A binder for this site on the pyrroline-5-carboxylate reductase catalytic N-terminal domain-containing protein from Pseudomonadota faces a mixed surface. Helices and loops present nonpolar side chains beside polar groups and exposed backbone. Burying the first is generally rewarding, while burying the others costs hydrogen bonds to water that must be repaid. The variants below test a 65-residue minibinder against this problem, each compared with the incumbent, the best design so far. All structures and binding outcomes are computational predictions, and none has been measured.

Target sequence: MKIGIIGAGNIGATLARKLAACGHEVKLANSKNPQSIQDLANEIGVRAVTKEDAVSDVDAVILSIPFAKYPDLRQTLSHVPEKVVVIDTSNYYPGRDGAIKEVDDGKPESIWVSEQIGRPVVKAWNAVLAATLADKGQPAGSSTRIALPVAGDDPYAEAIAQDLVEDTGFTALAAGSLESSWHQQPGTPAYCTELTLPELKSALCAADKIRAPQNRDALLARFMAPGGQFTHEQIVATNRAMTA

Starting binder sequence: MSEERKEQLREALAGYREHFGPDSKISLLALSTLDASDDESEEVERNYQDVIALYHNMRMFFANQ

Predicted starting complex, target first:
């Protein structure tokens, strides 16, 4: 299918590479200009385009930008046909994004995103570390395959997002409505913990709405404290321990 | 410090400014460490190592941001 990606950080670039390798036609944009990512785009076999071109003549748009920047996309998305699927990969971190009162008061992150950009969204790939996404995909049927949650309100949009998650080498789990997508937010047991499908189902059920933002902030503080570099495995283990 | 290390500091500084803003504590530490990069003190070396290690952790943690 034709896919536009806005955001060329580690997740966005990895999604572009993996989805293009599956045969999707991928356009990649960032906040600057196509020239700033032209070498990357050439290397991975995608088109470097403007934000406006990334959302033109596509079946799906994947948004992979910092959470606090989502309001800036409202104009870019204002003329996008309603049938185009919009996928939100973002996560809220008040220590980075600044405090956003509505979200701090309990509004699910992707409900807030949907309101800011004026579009329904599917929340997907928010709960995977970039190195997990890049390096730990497995073929369908593998008993150790990592599962990722997909939350949304439109069965068509959800099915598209689930298929794309499968294409990146992960088992897609239909994780419920956008209102319930807080179950996969930072600080929950499902978030960046590399779980199989049965484990992910249990982890989503175990999420605690009060503890999750406390865990999120403690994890950021831990990873940004002096004391040396964490390995990928240490990050996953620390996420699991904090959310247990 | 080597030109390679100075370039690593410039990359980290740019990343810290993007994610936390230019006035954040970590952005200011990265900037001051770069400004002192010709000083061979143990303090400058410790600050360099902290800036680089935390930049790695930030990248691993905030992959899509």
């Amino acid at each position: 299918m034709k896919i536009g990606i806005i955001g060329a950080g580690n997740i966005g670039a990895t999604l572009a590479r993996k989805l293009a390798a599956c045969g999707h036609e991928v356009k990649l944009a960032n906040s600057k200009n196509p020239q700033s990512i032209q070498d990357l785009a050439n290397e991975i076999g995608v088109r470097a385009v403007t934000k406006e071109d990334a959302v033109s003549d596509v079946d799906a748009v994947i948004l992979s930008i910092p959470f606090a920047k989502y309001p800036d996309l409202r104009q870019t998305l204002s003329h996008v046909p309603e049938k185009v699927v919009v996928i939100d990969t973002s996560n809220y971190y008040p220590g980075r994004d600044g405090a956003i009162k509505e979200v701090d008061d309990g509004k699910p992150e992707s409900i807030w995103v949907s309101e800011q950009i004026g579009r329904p969204v599917v929340k997907a790939w928010n709960a995977v570390l970039a190195a997990t996404l890049a390096d730990k995909g497995q073929p369908a049927g593998s008993s150790t395959r990592i599962a990722l949650p997909v939350a949304g309100d439109d069965p068509y949009a959800e099915a598209i997002a689930q298929d794309l998650v499968e294409d990146t080498g992960f088992t897609a789990l239909a994780a419920g409505s956008l209102e319930s997508s807080w179950h996969q937010q930072p600080g929950t047991p499902a978030y960046c913990t590399e779980l199989t499908l049965p484990e992910l189902k249990s982890a989503l059920c175990a999420a605690d709405k009060i503890r999750a933002p406390q865990n999120r902030d403690a994890l950021l503080a831990r990873f940004m404290a002096p004391g040396g570099q964490f390995t990928h495995e240490q990050i996953v283990a620390t996420n699991r321990a904090m959310t247990a | 410090m080597s030109e390679e290390r100075k370039e690593q500091l410039r990359e980290a500084l740019a990343g810290y400014r993007e994610h936390f803003g230019p006035d954040s504590k970590i952005s200011l530490l990265a900037l001051s460490t770069l400004d002192a990069s010709d000083d061979e003190s143990e303090e400058v070396e410790r600050n360099y190592q902290d800036v680089i290690a935390l930049y790695h952790n930030m990248r691993m943690f905030f992959a899509n941001q």

## Step 1: L28Q, H56K, M60L

With L28Q, H56K and M60L together, predicted affinity decreases. On the binder's third helix, H56 hydrogen bonds to target Q229 and the backbone of F230, and M60 rests on target I235, while L28 in the second helix has no lasting contact. The third-helix changes are the likelier cause, although the variant cannot be placed reliably on the target.

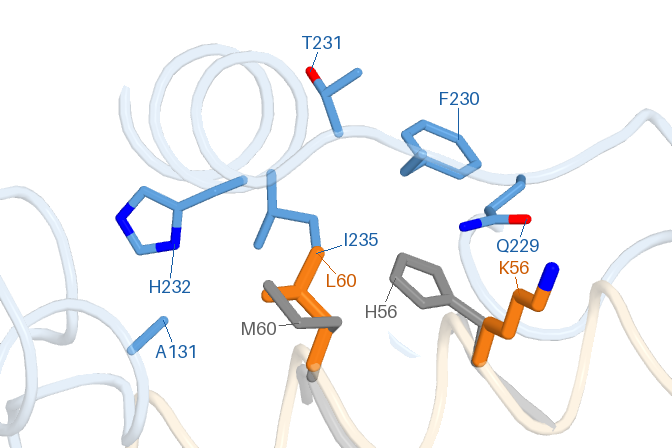
H56K and M60L laid onto the incumbent's pose near target Q229, F230 and I235, with old side chains gray, new ones orange and target residues blue. Each close-up shows one of several predicted models, with close polar atoms joined by dashes; a bond that most other predictions lack is treated as absent in the text.

## Step 2: F20L, D50T, R59K

F20L, D50T and R59K leave predicted affinity about the same, and the incumbent stays. In the first helix, F20 lies against target M224, which the smaller leucine only grazes. Position 50 makes no steady contact either way, and K59 loses a faint touch on target N10, suggesting that little here is essential.

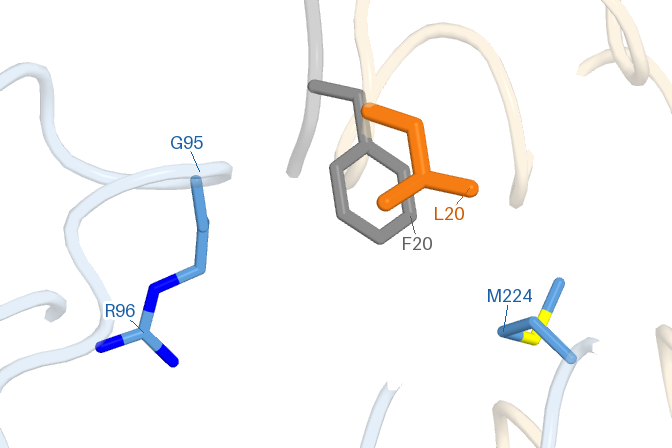
F20L beside target G95, R96 and M224.

## Step 3: L54M, N64Y

The pair L54M and N64Y is computed to be roughly neutral and is not kept. Methionine in the third helix retains leucine's contact with target M224 and adds A225. In the binder's terminal loop, N64 meets target I11 and hydrogen bonds to the T89 backbone, whereas Y64 bonds backbone to backbone with target N10. Binder D50 also gains target P226 as binder Q65 loses target R96, so gains and losses may cancel.

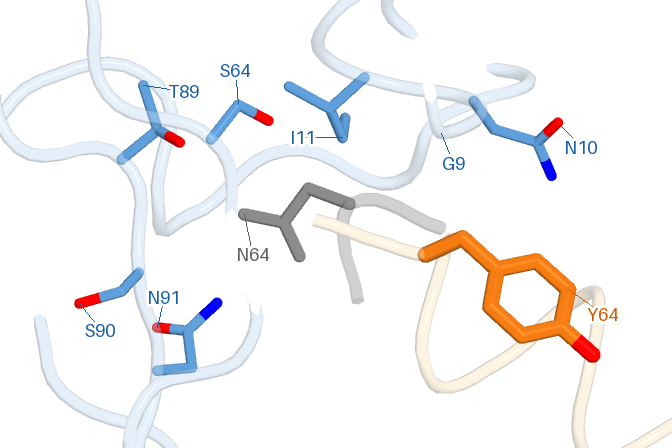
N64Y near target N10, I11 and T89.

## Step 4: N64M

N64M alone has little effect on predicted affinity, so asparagine remains. Methionine exchanges the contacts with target I11 and T89 for packing against V128, L129, Y191 and C192, while binder A63 and Q65 pick up target N10 and S64, respectively. The terminal loop appears to have several comparable arrangements.

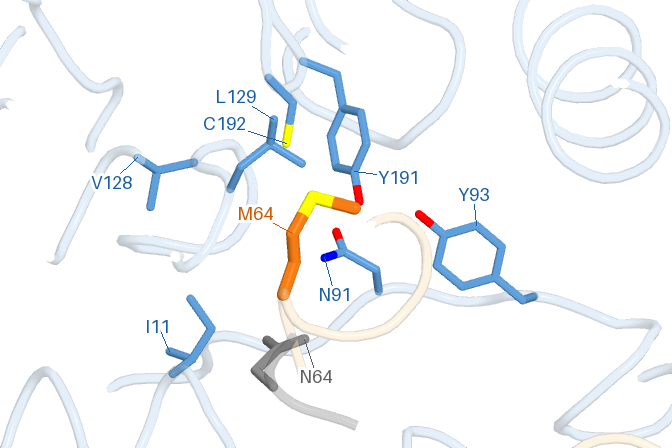
N64M among target V128, L129, Y191 and C192.

## Step 5: A53L, N57L, Q65H

The variant carrying A53L, N57L and Q65H is expected to be a much weaker binder, and its position on the target is uncertain. In the incumbent's third helix, A53 fits against target G228 and Q229, and N57 hydrogen bonds to the target backbone at F223, G228 and F230. Leucine could crowd the first site and has no polar group for the second. Disturbing the contacts of binder Q65 with target P66 and R96 may also contribute.

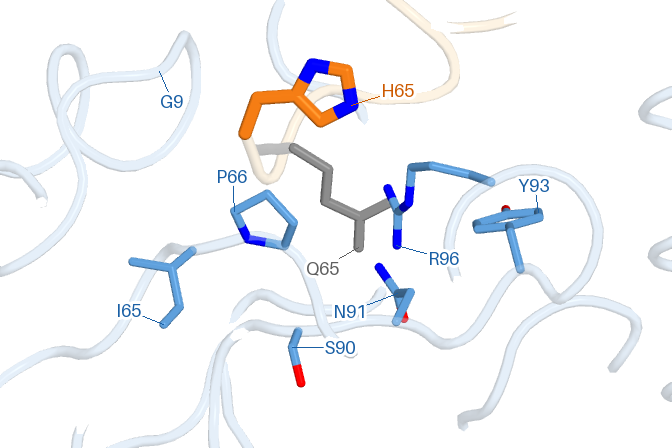
Q65H near target P66, Y93 and R96.

## Step 6: L54F

On its own, L54F is computed to be unfavorable. L54 sits against target M224, and with phenylalanine no dependable complex emerges. Since flexible methionine is tolerated here, the rigid ring is probably too bulky for the space.

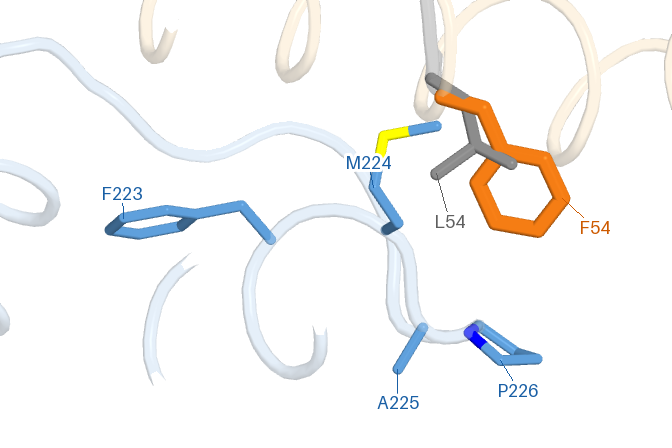
L54F beside target M224, A225 and P226.

## Step 7: L54V, N57V

Predicted affinity decreases sharply with L54V and N57V, and the binding mode is unresolved. Valine may be too short to preserve the contact of L54 with target M224, and it cannot replace the hydrogen bonds of the N57 amide. As in step 5, suspicion falls on position 57, without proof.

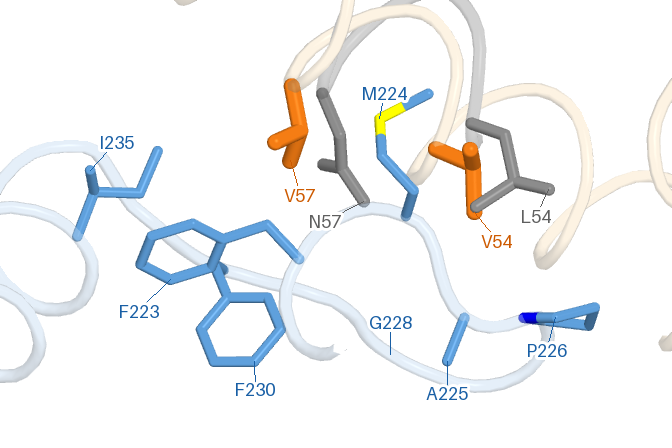
N57V and L54V near target F223, M224, G228 and F230.

## Step 8: F61D, A63G

Together, F61D and A63G are computed to be strongly unfavorable, yielding no reliable pose. Binder F61, at the end of the third helix, nestles among target Y93, L220 and F223, where burying a carboxylate would presumably be costly. A63 only brushes target N10, I11 and A130, but glycine could loosen the binder's loop.

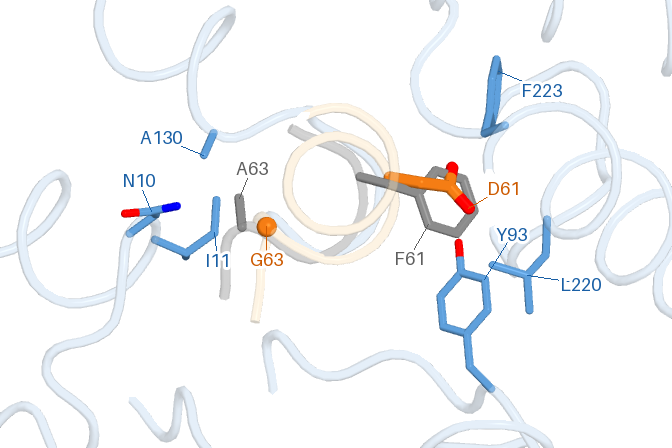
F61D and A63G with target Y93, L220, F223 and N10.

## Step 9: A63H

With A63H, predicted affinity increases, and this variant becomes the incumbent. Alanine's glancing contacts give way to an equally light one with target I11, while binder F20 gains packing against target L220. These small differences do not clearly explain the improvement.

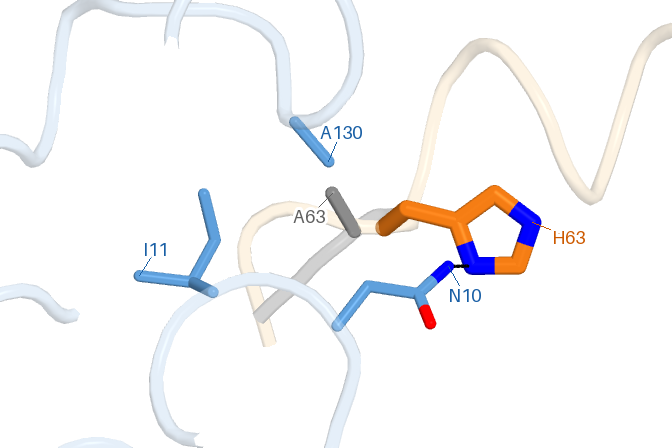
A63H near target N10, I11 and A130.

## Step 10: H56K, M60Q, H63A

Combining H56K, M60Q and H63A is expected to give a far weaker binder, one that cannot be positioned with confidence. H63A undoes the previous gain, glutamine puts a polar group where M60 meets target I235, and lysine replaces the histidine bonded to the target's F230 backbone. The result echoes step 1, again without separating positions 56 and 60.

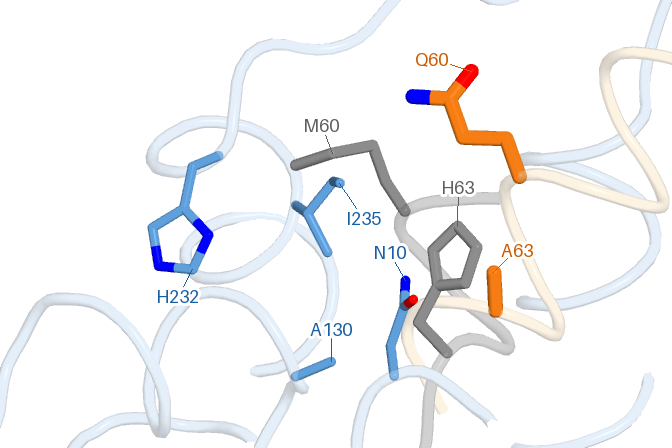
H63A and M60Q near target N10, A130, H232 and I235.

## Step 11: Y16N, N57D, F62W

Y16N, N57D and F62W bring a large decrease in predicted affinity and leave the complex ill defined. Aspartate resembles N57 in shape but cannot donate hydrogen bonds to backbone carbonyls. The other changes may matter too, since binder Y16 leans on target M224 and binder F62 on target Y93 and L220.

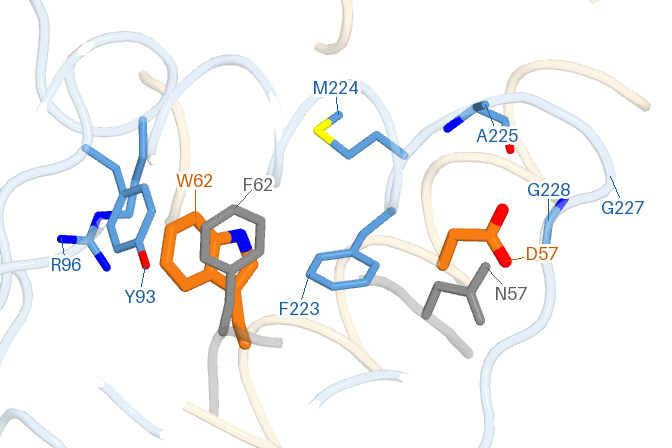
N57D and F62W with target Y93, R96, F223 and G228.

## Step 12: F61L

F61L leaves predicted affinity essentially unchanged and is not adopted. In this incumbent the ring contacts target Y93, L219 and F223. Leucine keeps only F223, and binder F20 loses target L220. Read alongside step 8, this suggests that nonpolar character matters more than aromaticity at position 61.

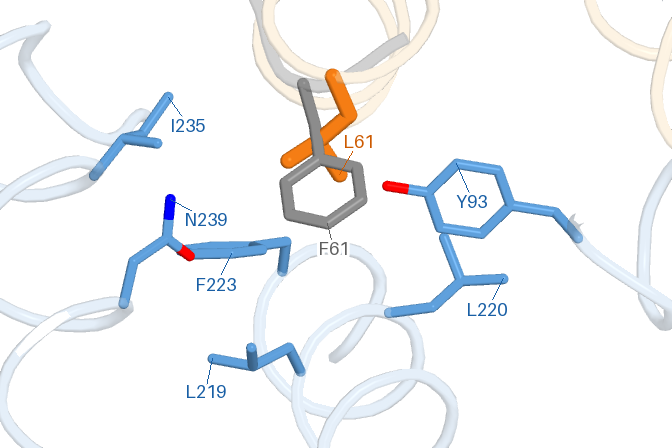
F61L among target Y93, L219 and F223.

## Step 13: Y16F, L54I

The variant with Y16F and L54I is expected to bind about as well as the incumbent, which stays. Position 16 in the first helix loosens its contact with target M224, while isoleucine extends position 54 from M224 to A225 and P226. Binder F20 trades target L220 for G95. An aliphatic group of leucine's size seems sufficient at 54.

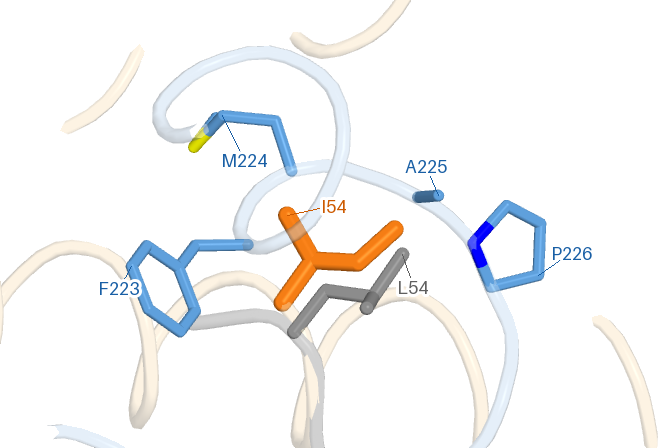
L54I beside target M224, A225 and P226.

## Step 14: H19Q, F62L, Q65A

With H19Q, F62L and Q65A, predicted affinity increases greatly, and all three are carried forward. Q19 in the first helix still meets target R96, and L62 retains target Y93 and L220. Where Q65 only skims target G9 and R96, A65 forms a hydrogen bond between its backbone and that of target N10.

Elsewhere, binder R59 gains a backbone hydrogen bond to target N10, binder N64 reaches target S64, and binder F20 moves from target L220 to R96. Smaller side chains may let the terminal loop settle more closely, but no single change can be credited.

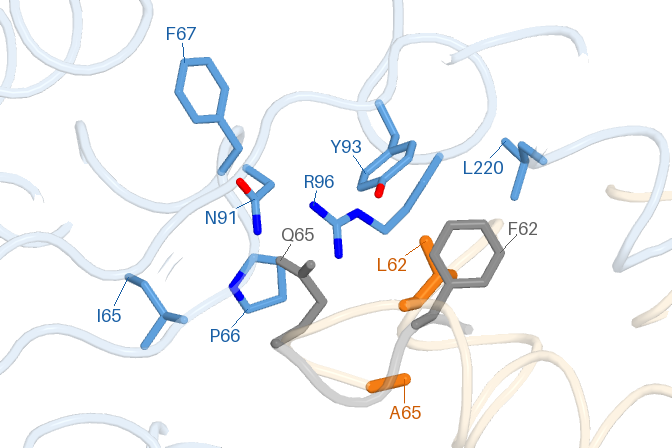
F62L and Q65A near target P66, Y93, R96 and L220.

## Step 15: H56L, L62Q, N64L

The set H56L, L62Q and N64L is computed to be highly unfavorable, with no trustworthy placement. Each change reverses polarity at a contact. Leucine side chains cannot reproduce the hydrogen bonds of binder H56 to target F230 or of binder N64 to target S64 and I65, and glutamine probably suits target Y93 and L220 poorly.

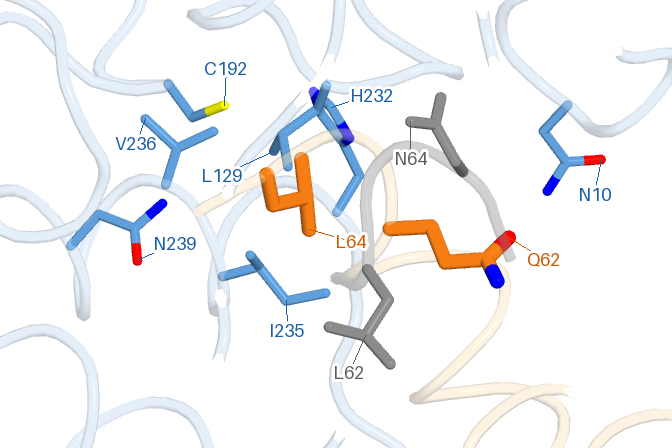
N64L and L62Q laid onto the incumbent's pose, with target N10, L129, C192 and I235.

## Step 16: Q19W, N57M

A much weaker binder is expected from Q19W and N57M, and its orientation is uncertain. Methionine lacks the amide with which N57 engages the target backbone, consistent with the other replacements there. Tryptophan may also be too large where Q19 touches target R96.

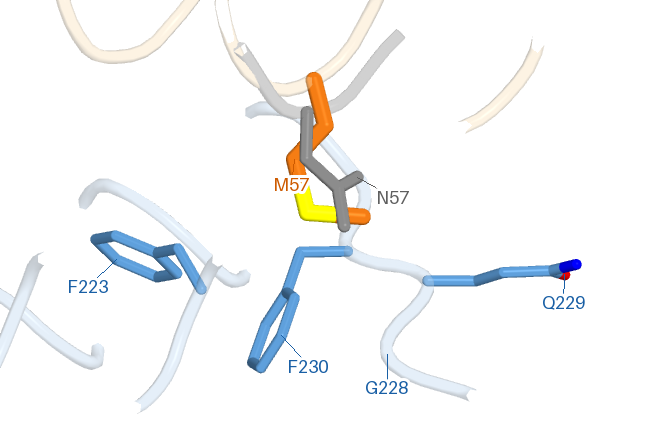
N57M beside target F223, G228, Q229 and F230.

## Step 17: I26W, F61V

I26W and F61V are together computed to be favorable, and both are kept. I26 in the second helix has no persistent contact, whereas tryptophan lies against target M224 and hydrogen bonds to its backbone. V61 gives up target Y93, L219 and L220, keeps F223 and adds I235, while binder A65 loses its bond to target N10. The new indole contact plausibly outweighs these losses, although neither change is tested alone.

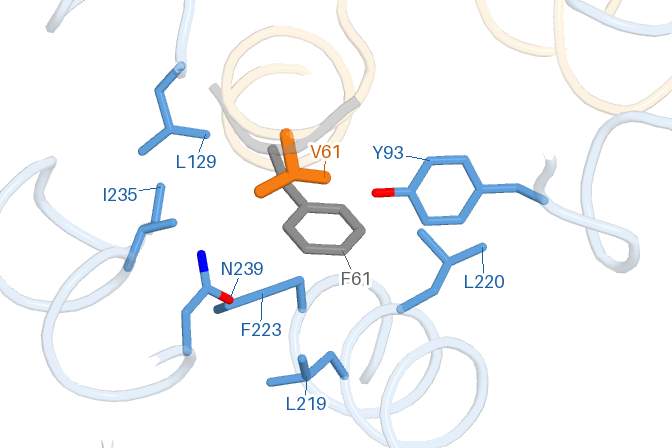
F61V among target Y93, L220, F223 and I235.

## What the predictions favor

The best design is the step 17 variant, which carries H19Q, I26W, F61V, F62L, A63H and Q65A and is expected to be a far stronger binder than the start. Its interface is modelled with confidence.

Final binder sequence: MSEERKEQLREALAGYREQFGPDSKWSLLALSTLDASDDESEEVERNYQDVIALYHNMRMVLHNA

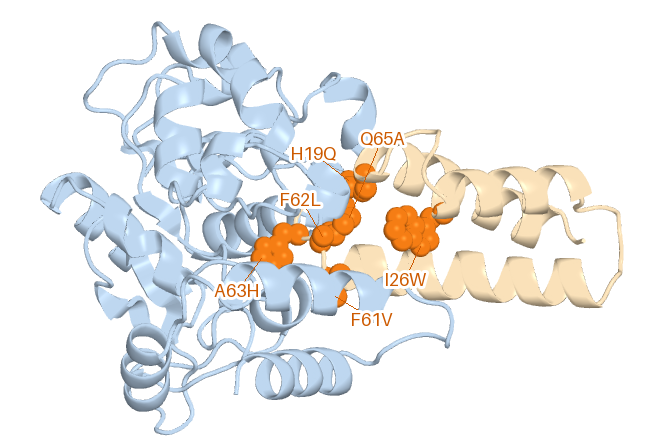
The final complex, with the target pale blue, the binder pale orange and side chains that differ from the start as orange spheres.

The predictions favor a third helix that satisfies the target backbone at F223, G228 and F230, using asparagine at binder position 57 and histidine at 56, with a small alanine at 53. Every variant replacing these residues has lower predicted affinity, although each also carries other changes.

Around this polar center, the preference is for nonpolar side chains of moderate size: leucine, isoleucine or methionine at binder position 54, joining M58 against target M224; methionine at 60 against target H232 and I235; a hydrophobe at 61 against target F223; and leucine at 62 against target Y93 and L220. Tryptophan at 26 adds contact with target M224 from the second helix, and binder Q19 and F20 cover target R96.

In the terminal loop, the favored pattern is alanine at 65 and histidine at 63, which in the final model hydrogen bonds to target N91 and the backbone of N126 and V128. Position 64 tolerates substitution in the starting design, but may be less free once bonded to target S64 and I65. The predictions argue against phenylalanine at 54 and, less directly, against charge at 61, polar groups at 60 or 62, and loss of the amide at 57.